Mutating a minibinder against an ACT domain-containing protein

The target is an ACT domain-containing protein from Planctomycetota: MNQIQLTEFSIYLQQRPGELAGLLDAAYAAGVEIISISTTEHLDRGCVRLLGYPEEALRHVCESMVDAGVGPVVESPVVAVSVEDRPGIVRDLAVLMADNRVNVRYCYFVPASRVSEKTLCVFRFDEFERAIEIIEQTDWPTDTIDSISESDASPDAGESAA

The starting binder is: EIIFRIKSKNSSLTLSELERIADKIFEILIDAFISDGFNAKKVEKIIEELLSKYNAEFEVEFDDDGSIYLYVYINGKRYHSGRLRFPQ

Every structure here, and every gain, loss or tie, is a computed estimate rather than a measurement.

Problem: Binder S16 touches target E127, R20 forms a salt bridge with target D126, I34 rests on target L43 and R45, and P87 lies against the target's G69–P72 loop. What does S16K+R20Y+I34S+P87V do?

Solution: The predicted loss is large, and the starting binder remains the incumbent. The mutant has no reliable pose, so blame cannot be assigned.

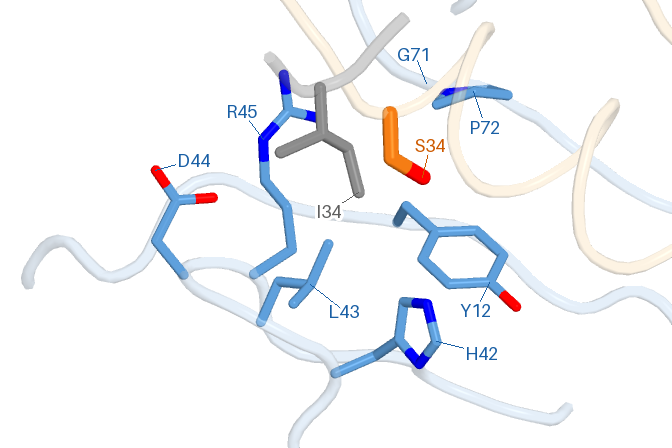
I34S near target L43 and R45, with the mutant overlaid on the earlier pose, the old side chain gray, the new one orange and target residues blue. Each close-up shows one of several predicted models, with close polar atoms joined by dashes; the description keeps to bonds found in a majority of the models.

Problem: In the binder's first helix, I30 touches target Y12 and P72, and F33 also meets P72. How does I30V+F33Y fare?

Solution: A predicted gain makes it the incumbent. V30 and Y33 keep the same partners. A shorter aliphatic group and a hydroxyl-bearing ring may fit this patch better, though the contacts do not show why.

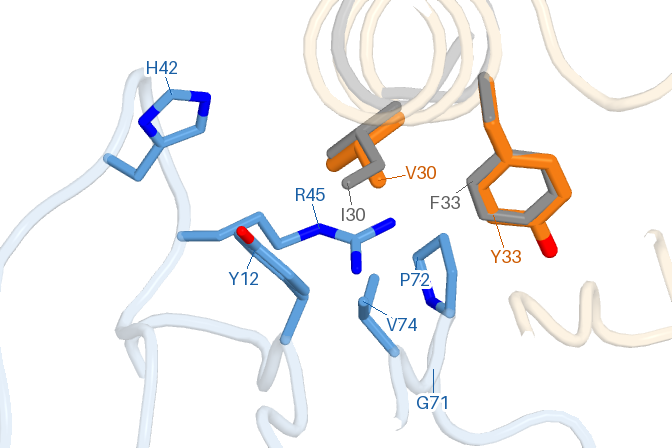
I30V and F33Y beside target Y12 and P72.

Problem: Binder D31 hydrogen-bonds to target H42 and touches L43. On the binder's fourth strand, R83 forms salt bridges with target E63 and E75, while L84 grazes target P72–V74. What follows from D31T+R83Y+L84S?

Solution: The prediction hardly moves, and the incumbent stays. T31 keeps both contacts, and S84 meets target V74. Y83 gives up the salt bridges but retains a backbone hydrogen bond to target E75, which may matter more than the charge.

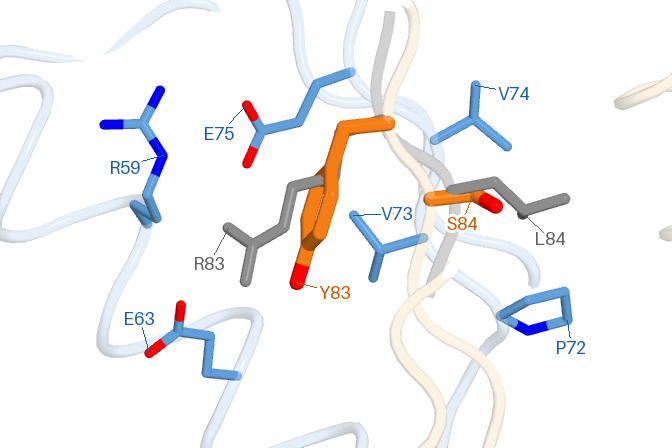
R83Y and L84S near target E63, V74 and E75.

Problem: Binder N75, R78 and H80 have no steady target contact, and S81 only brushes target P77. What happens with N75K+R78K+H80F+S81V?

Solution: The mutant takes over with a predicted gain. V81 grazes target P77 and R124, and the other three make no lasting contact. Valine and phenylalanine favor strands, so the benefit may lie in the binder's own fold.

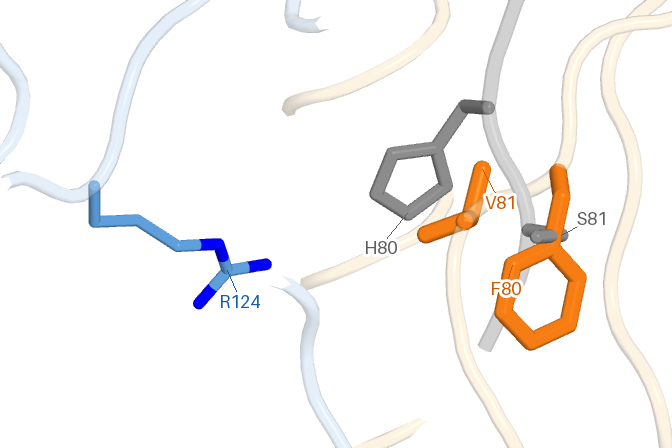
S81V and H80F with target R124.

Problem: Binder Y79 rests on target E129, while A40 and Y73 have no stable target partner. What is the effect of A40K+Y73I+Y79H?

Solution: This is a predicted gain, and all three mutations carry forward. H79 hydrogen-bonds to target E129, while K40 and I73 remain out of contact. Histidine can donate to a carboxylate, but that bond's share of the gain is unknown.

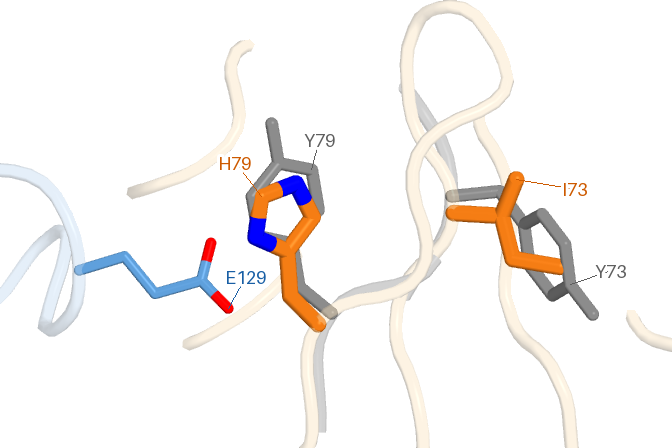
Y79H and Y73I with target E129.

Problem: Binder R20 pairs with target D126 while lying near the like-charged R105, and L84 skims target P72–V74. How does R20L+L84A compare?

Solution: It suffers a large predicted loss and is dropped. A84 meets target V74, and L20 only grazes target R105, with no salt bridge. Since a small residue at 84 was tolerated earlier, leucine in these charged surroundings is the likelier cause.

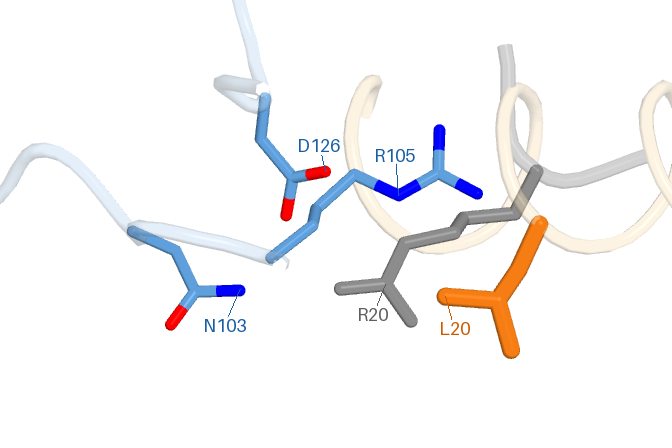
R20L among target N103, R105 and D126.

Problem: Binder E19 hydrogen-bonds to the backbone of target E127, close to the acidic D126, and R83 bridges to target E63 and E75. What does E19H+R83N bring?

Solution: A predicted loss leaves the incumbent in place. H19 bonds to the backbone of target D126. N83 keeps only its backbone bond and packing with target E75, and binder R85 switches its salt bridge from target D67 to E63. Tyrosine also lacked the charge at 83, so asparagine's poor fit to strands may be the trouble.

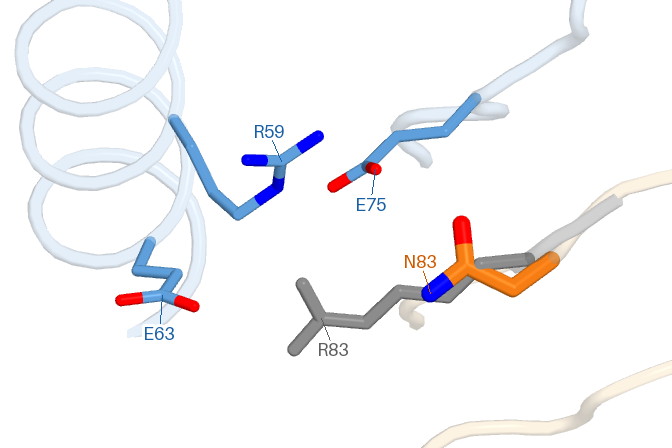
R83N near target R59, E63 and E75.

Problem: Binder F80 brushes target P77, G82 brushes target E75, and F86 sits on target P72. Where does F80M+G82M+F86L lead?

Solution: It is rejected with a large predicted loss. L86 still meets target P72, M80 loses contact, and M82 grazes target V74–S76 and R124. Binder F26 leaves target V74, perhaps because a long side chain crowds the space glycine left open.

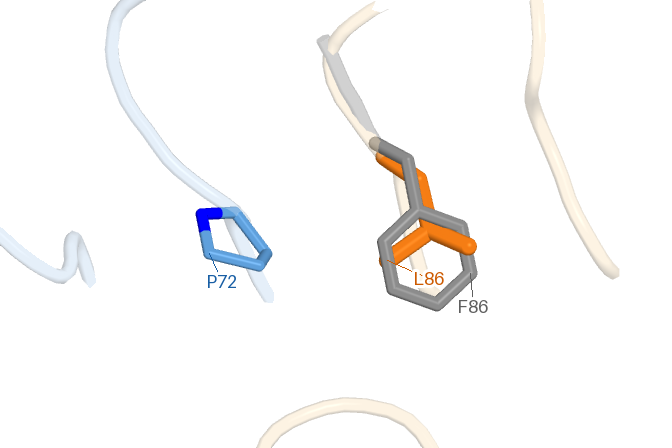
F86L against target P72.

Problem: Binder E19 bonds to the backbone of target E127, and I34 rests on target L43 and R45. E27 lightly touches target H42, as V81 does target E75–P77 and R124. What about E19D+E27F+I34L+V81L?

Solution: The incumbent holds, as the mutant shows a predicted loss. D19 bonds to the backbone of target E127 and F128, F27 leans on H42, L34 keeps its partners, and L81 skims P77 and R124. These contacts offer no clear explanation.

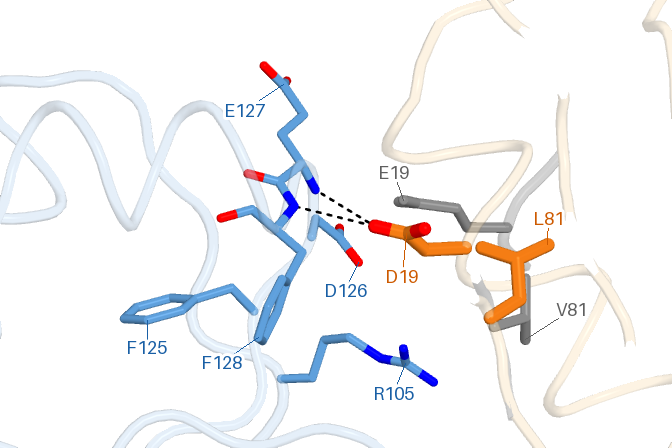
E19D and V81L near target R105 and D126–F128.

Problem: Binder K78 grazes target E129, and P87 nestles against target V66 and G69–P72. What comes of K78R+P87N?

Solution: The result is a predicted loss, so neither is kept. R78 has no steady partner, and N87 touches only target V66. Binder F26 and F86 also lose their contacts, suggesting that the rigid, nonpolar proline helps seat this region.

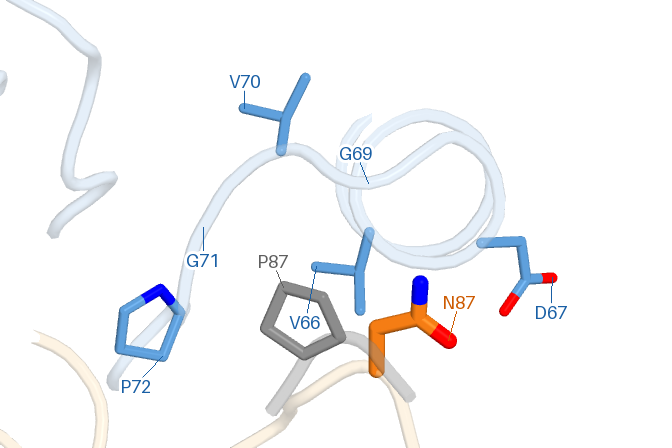
P87N beside target V66 and G69–P72.

Problem: Binder L15 touches target E127, V30 touches target Y12, and F80 brushes target P77. How does L15F+V30K+F80E perform?

Solution: A large predicted loss rules it out. No dependable pose emerges, although a lysine charge on the nonpolar patch at target Y12 is a plausible cause.

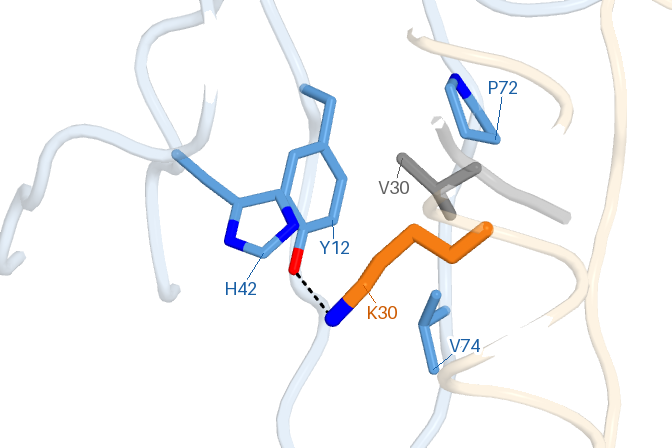
V30K near target Y12, H42, P72 and V74.

Problem: Binder L15 meets target E127, R20 pairs with target D126, and V30 meets target Y12. What does L15M+R20E+V30F change?

Solution: It is set aside with a predicted loss. M15 keeps its contact, but E20 has none. F30 spreads over target Y12, H42, L43 and P72, while binder F26 and D31 lose their partners. The bulky ring may push its neighbors away, and the charge reversal may add to the cost.

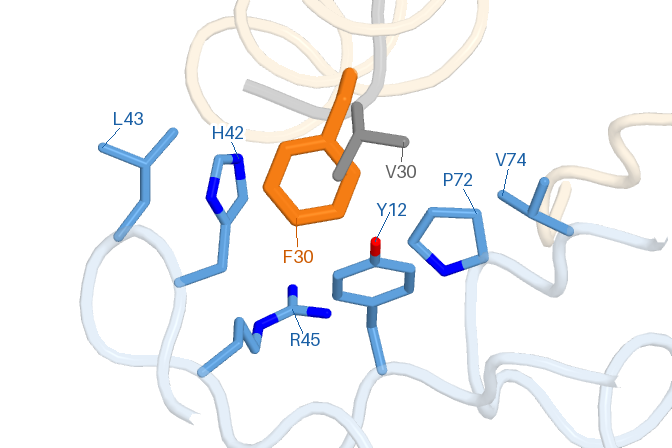
V30F among target Y12, H42, L43 and P72.

Problem: Binder F4 has no steady target contact, H79 hydrogen-bonds to target E129, and F86 rests on target P72. What results from F4M+H79Y+F86L?

Solution: It is a predicted tie, and the incumbent stays. M4 remains out of contact, Y79 touches target E129 without the bond, and L86 covers target P72. Neither histidine at 79 nor an aromatic ring at 86 appears essential.

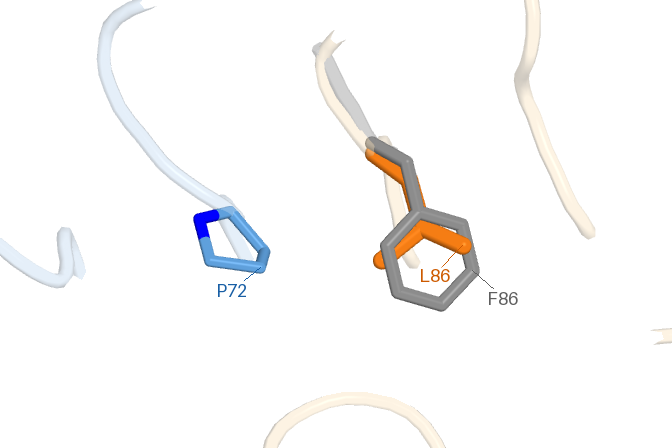
F86L next to target P72.

Problem: Binder R83 bridges to target E63 and E75, L84 skims target P72–V74, and F86 covers P72. How does R83H+L84I+F86E do?

Solution: The mutant is discarded after a large predicted loss, with no trustworthy pose. Glutamate is a poor chemical match for the ring of target P72, though the other mutations may contribute.

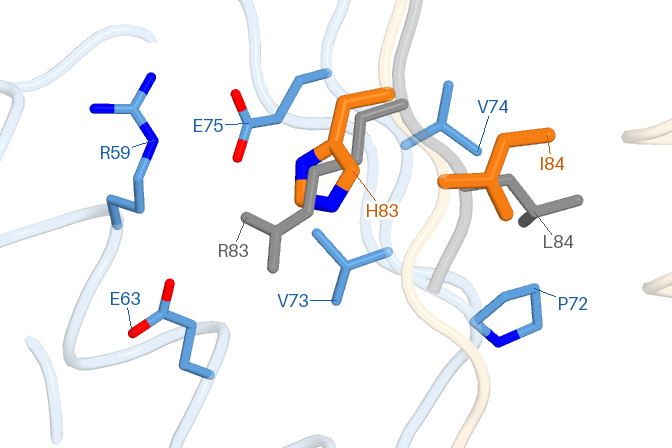
R83H and L84I near target E63 and P72–E75.

Problem: Binder F26 rests on target V74, and D31 bonds to target H42 and touches L43. R85 touches target E63 and V66, pairs with D67 and makes a backbone bond with V73. What does F26Y+D31Q+R85M yield?

Solution: It yields a predicted loss and is not kept. Y26 leaves target V74, and Q31 holds only L43. M85 keeps the backbone bond and packs more widely, but forms no salt bridge. Any of the three lost interactions could be responsible.

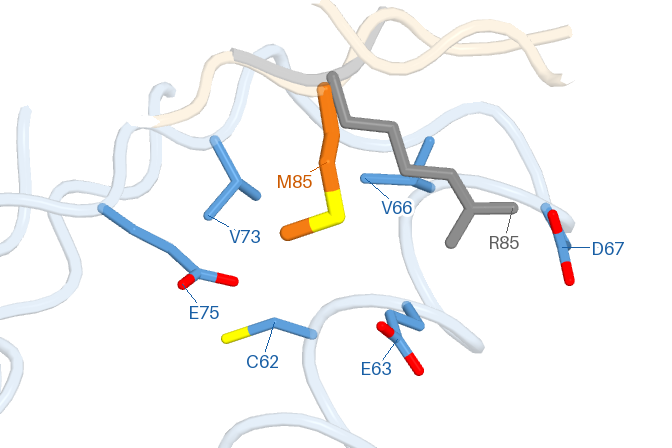
R85M among target E63, V66, D67, V73 and E75.

Problem: Binder E19 bonds to the backbone of target E127 near D126, A56 has no steady target contact, and F86 covers target P72. How does E19H+A56G+F86L turn out?

Solution: With a predicted gain, it becomes the incumbent. H19 rests on target D126 and bonds to its backbone, L86 keeps P72, and G56 stays out of contact. Binder R20 loses its salt bridge. Removing an acid beside target D126 may relieve repulsion, but H19 also appeared in a losing mutant, so the credit is uncertain.

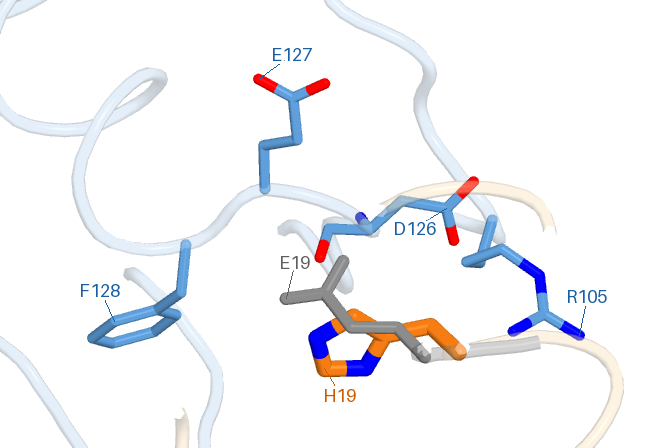
E19H near target R105 and D126–F128.

Problem: Binder D31 bonds to target H42 and touches L43, and R83 bridges to target E63 and E75. What does D31S+R83V do?

Solution: The predicted effect is neutral, so the incumbent stands. S31 keeps only the bond to target H42, and V83 keeps the backbone bond and packing with E75. Binder R20 regains its salt bridge while R85 loses its own. Strand pairing again seems more important than charge at 83.

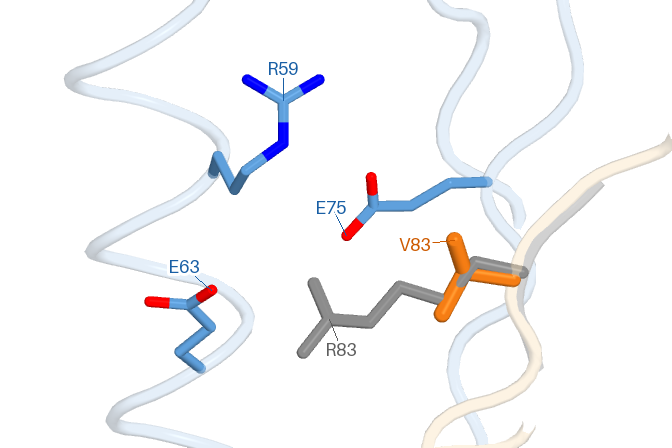
R83V near target R59, E63 and E75.

The best design carries I30V+F33Y, N75K+R78K+H80F+S81V, A40K+Y73I+Y79H and E19H+A56G+F86L. It shows a large predicted gain over the start and a confidently modelled interface: EIIFRIKSKNSSLTLSELHRIADKIFEILVDAYISDGFNKKKVEKIIEELLSKYNGEFEVEFDDDGSIYLYVIIKGKKHFVGRLRLPQ

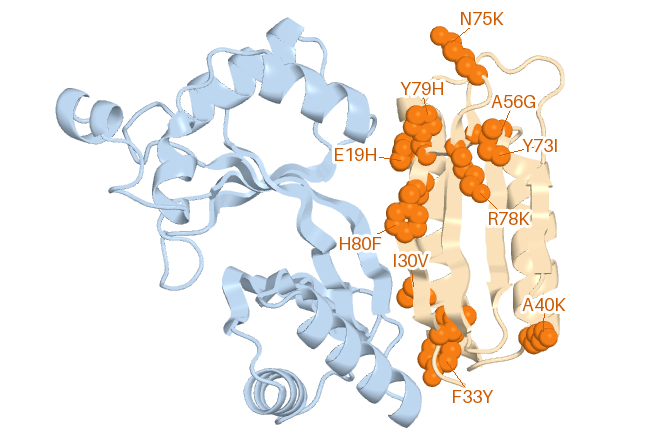
The final complex, with the target pale blue, the binder pale orange and side chains that differ from the start as orange spheres.

The predictions favor a binder strand that pairs with target V73 and E75 through backbone bonds at binder positions 85 and 83. Position 83 accepts arginine, tyrosine or valine, while arginine remains the supported choice at 85. Around target Y12, P72 and V74, they favor binder F26, a compact V30, Y33, leucine or phenylalanine at 86, and P87.

At the polar margins, they favor a short hydrogen-bonding side chain at binder 31 for target H42, and binder H19 and R20 near target D126. Binder D23, never mutated, pairs with target R105 and R124. Since mutations always came in groups, the cautions are inferences: avoid bulk at binder 30 and 82, charge at 30 and 86, asparagine at 83, and replacing R20 or P87.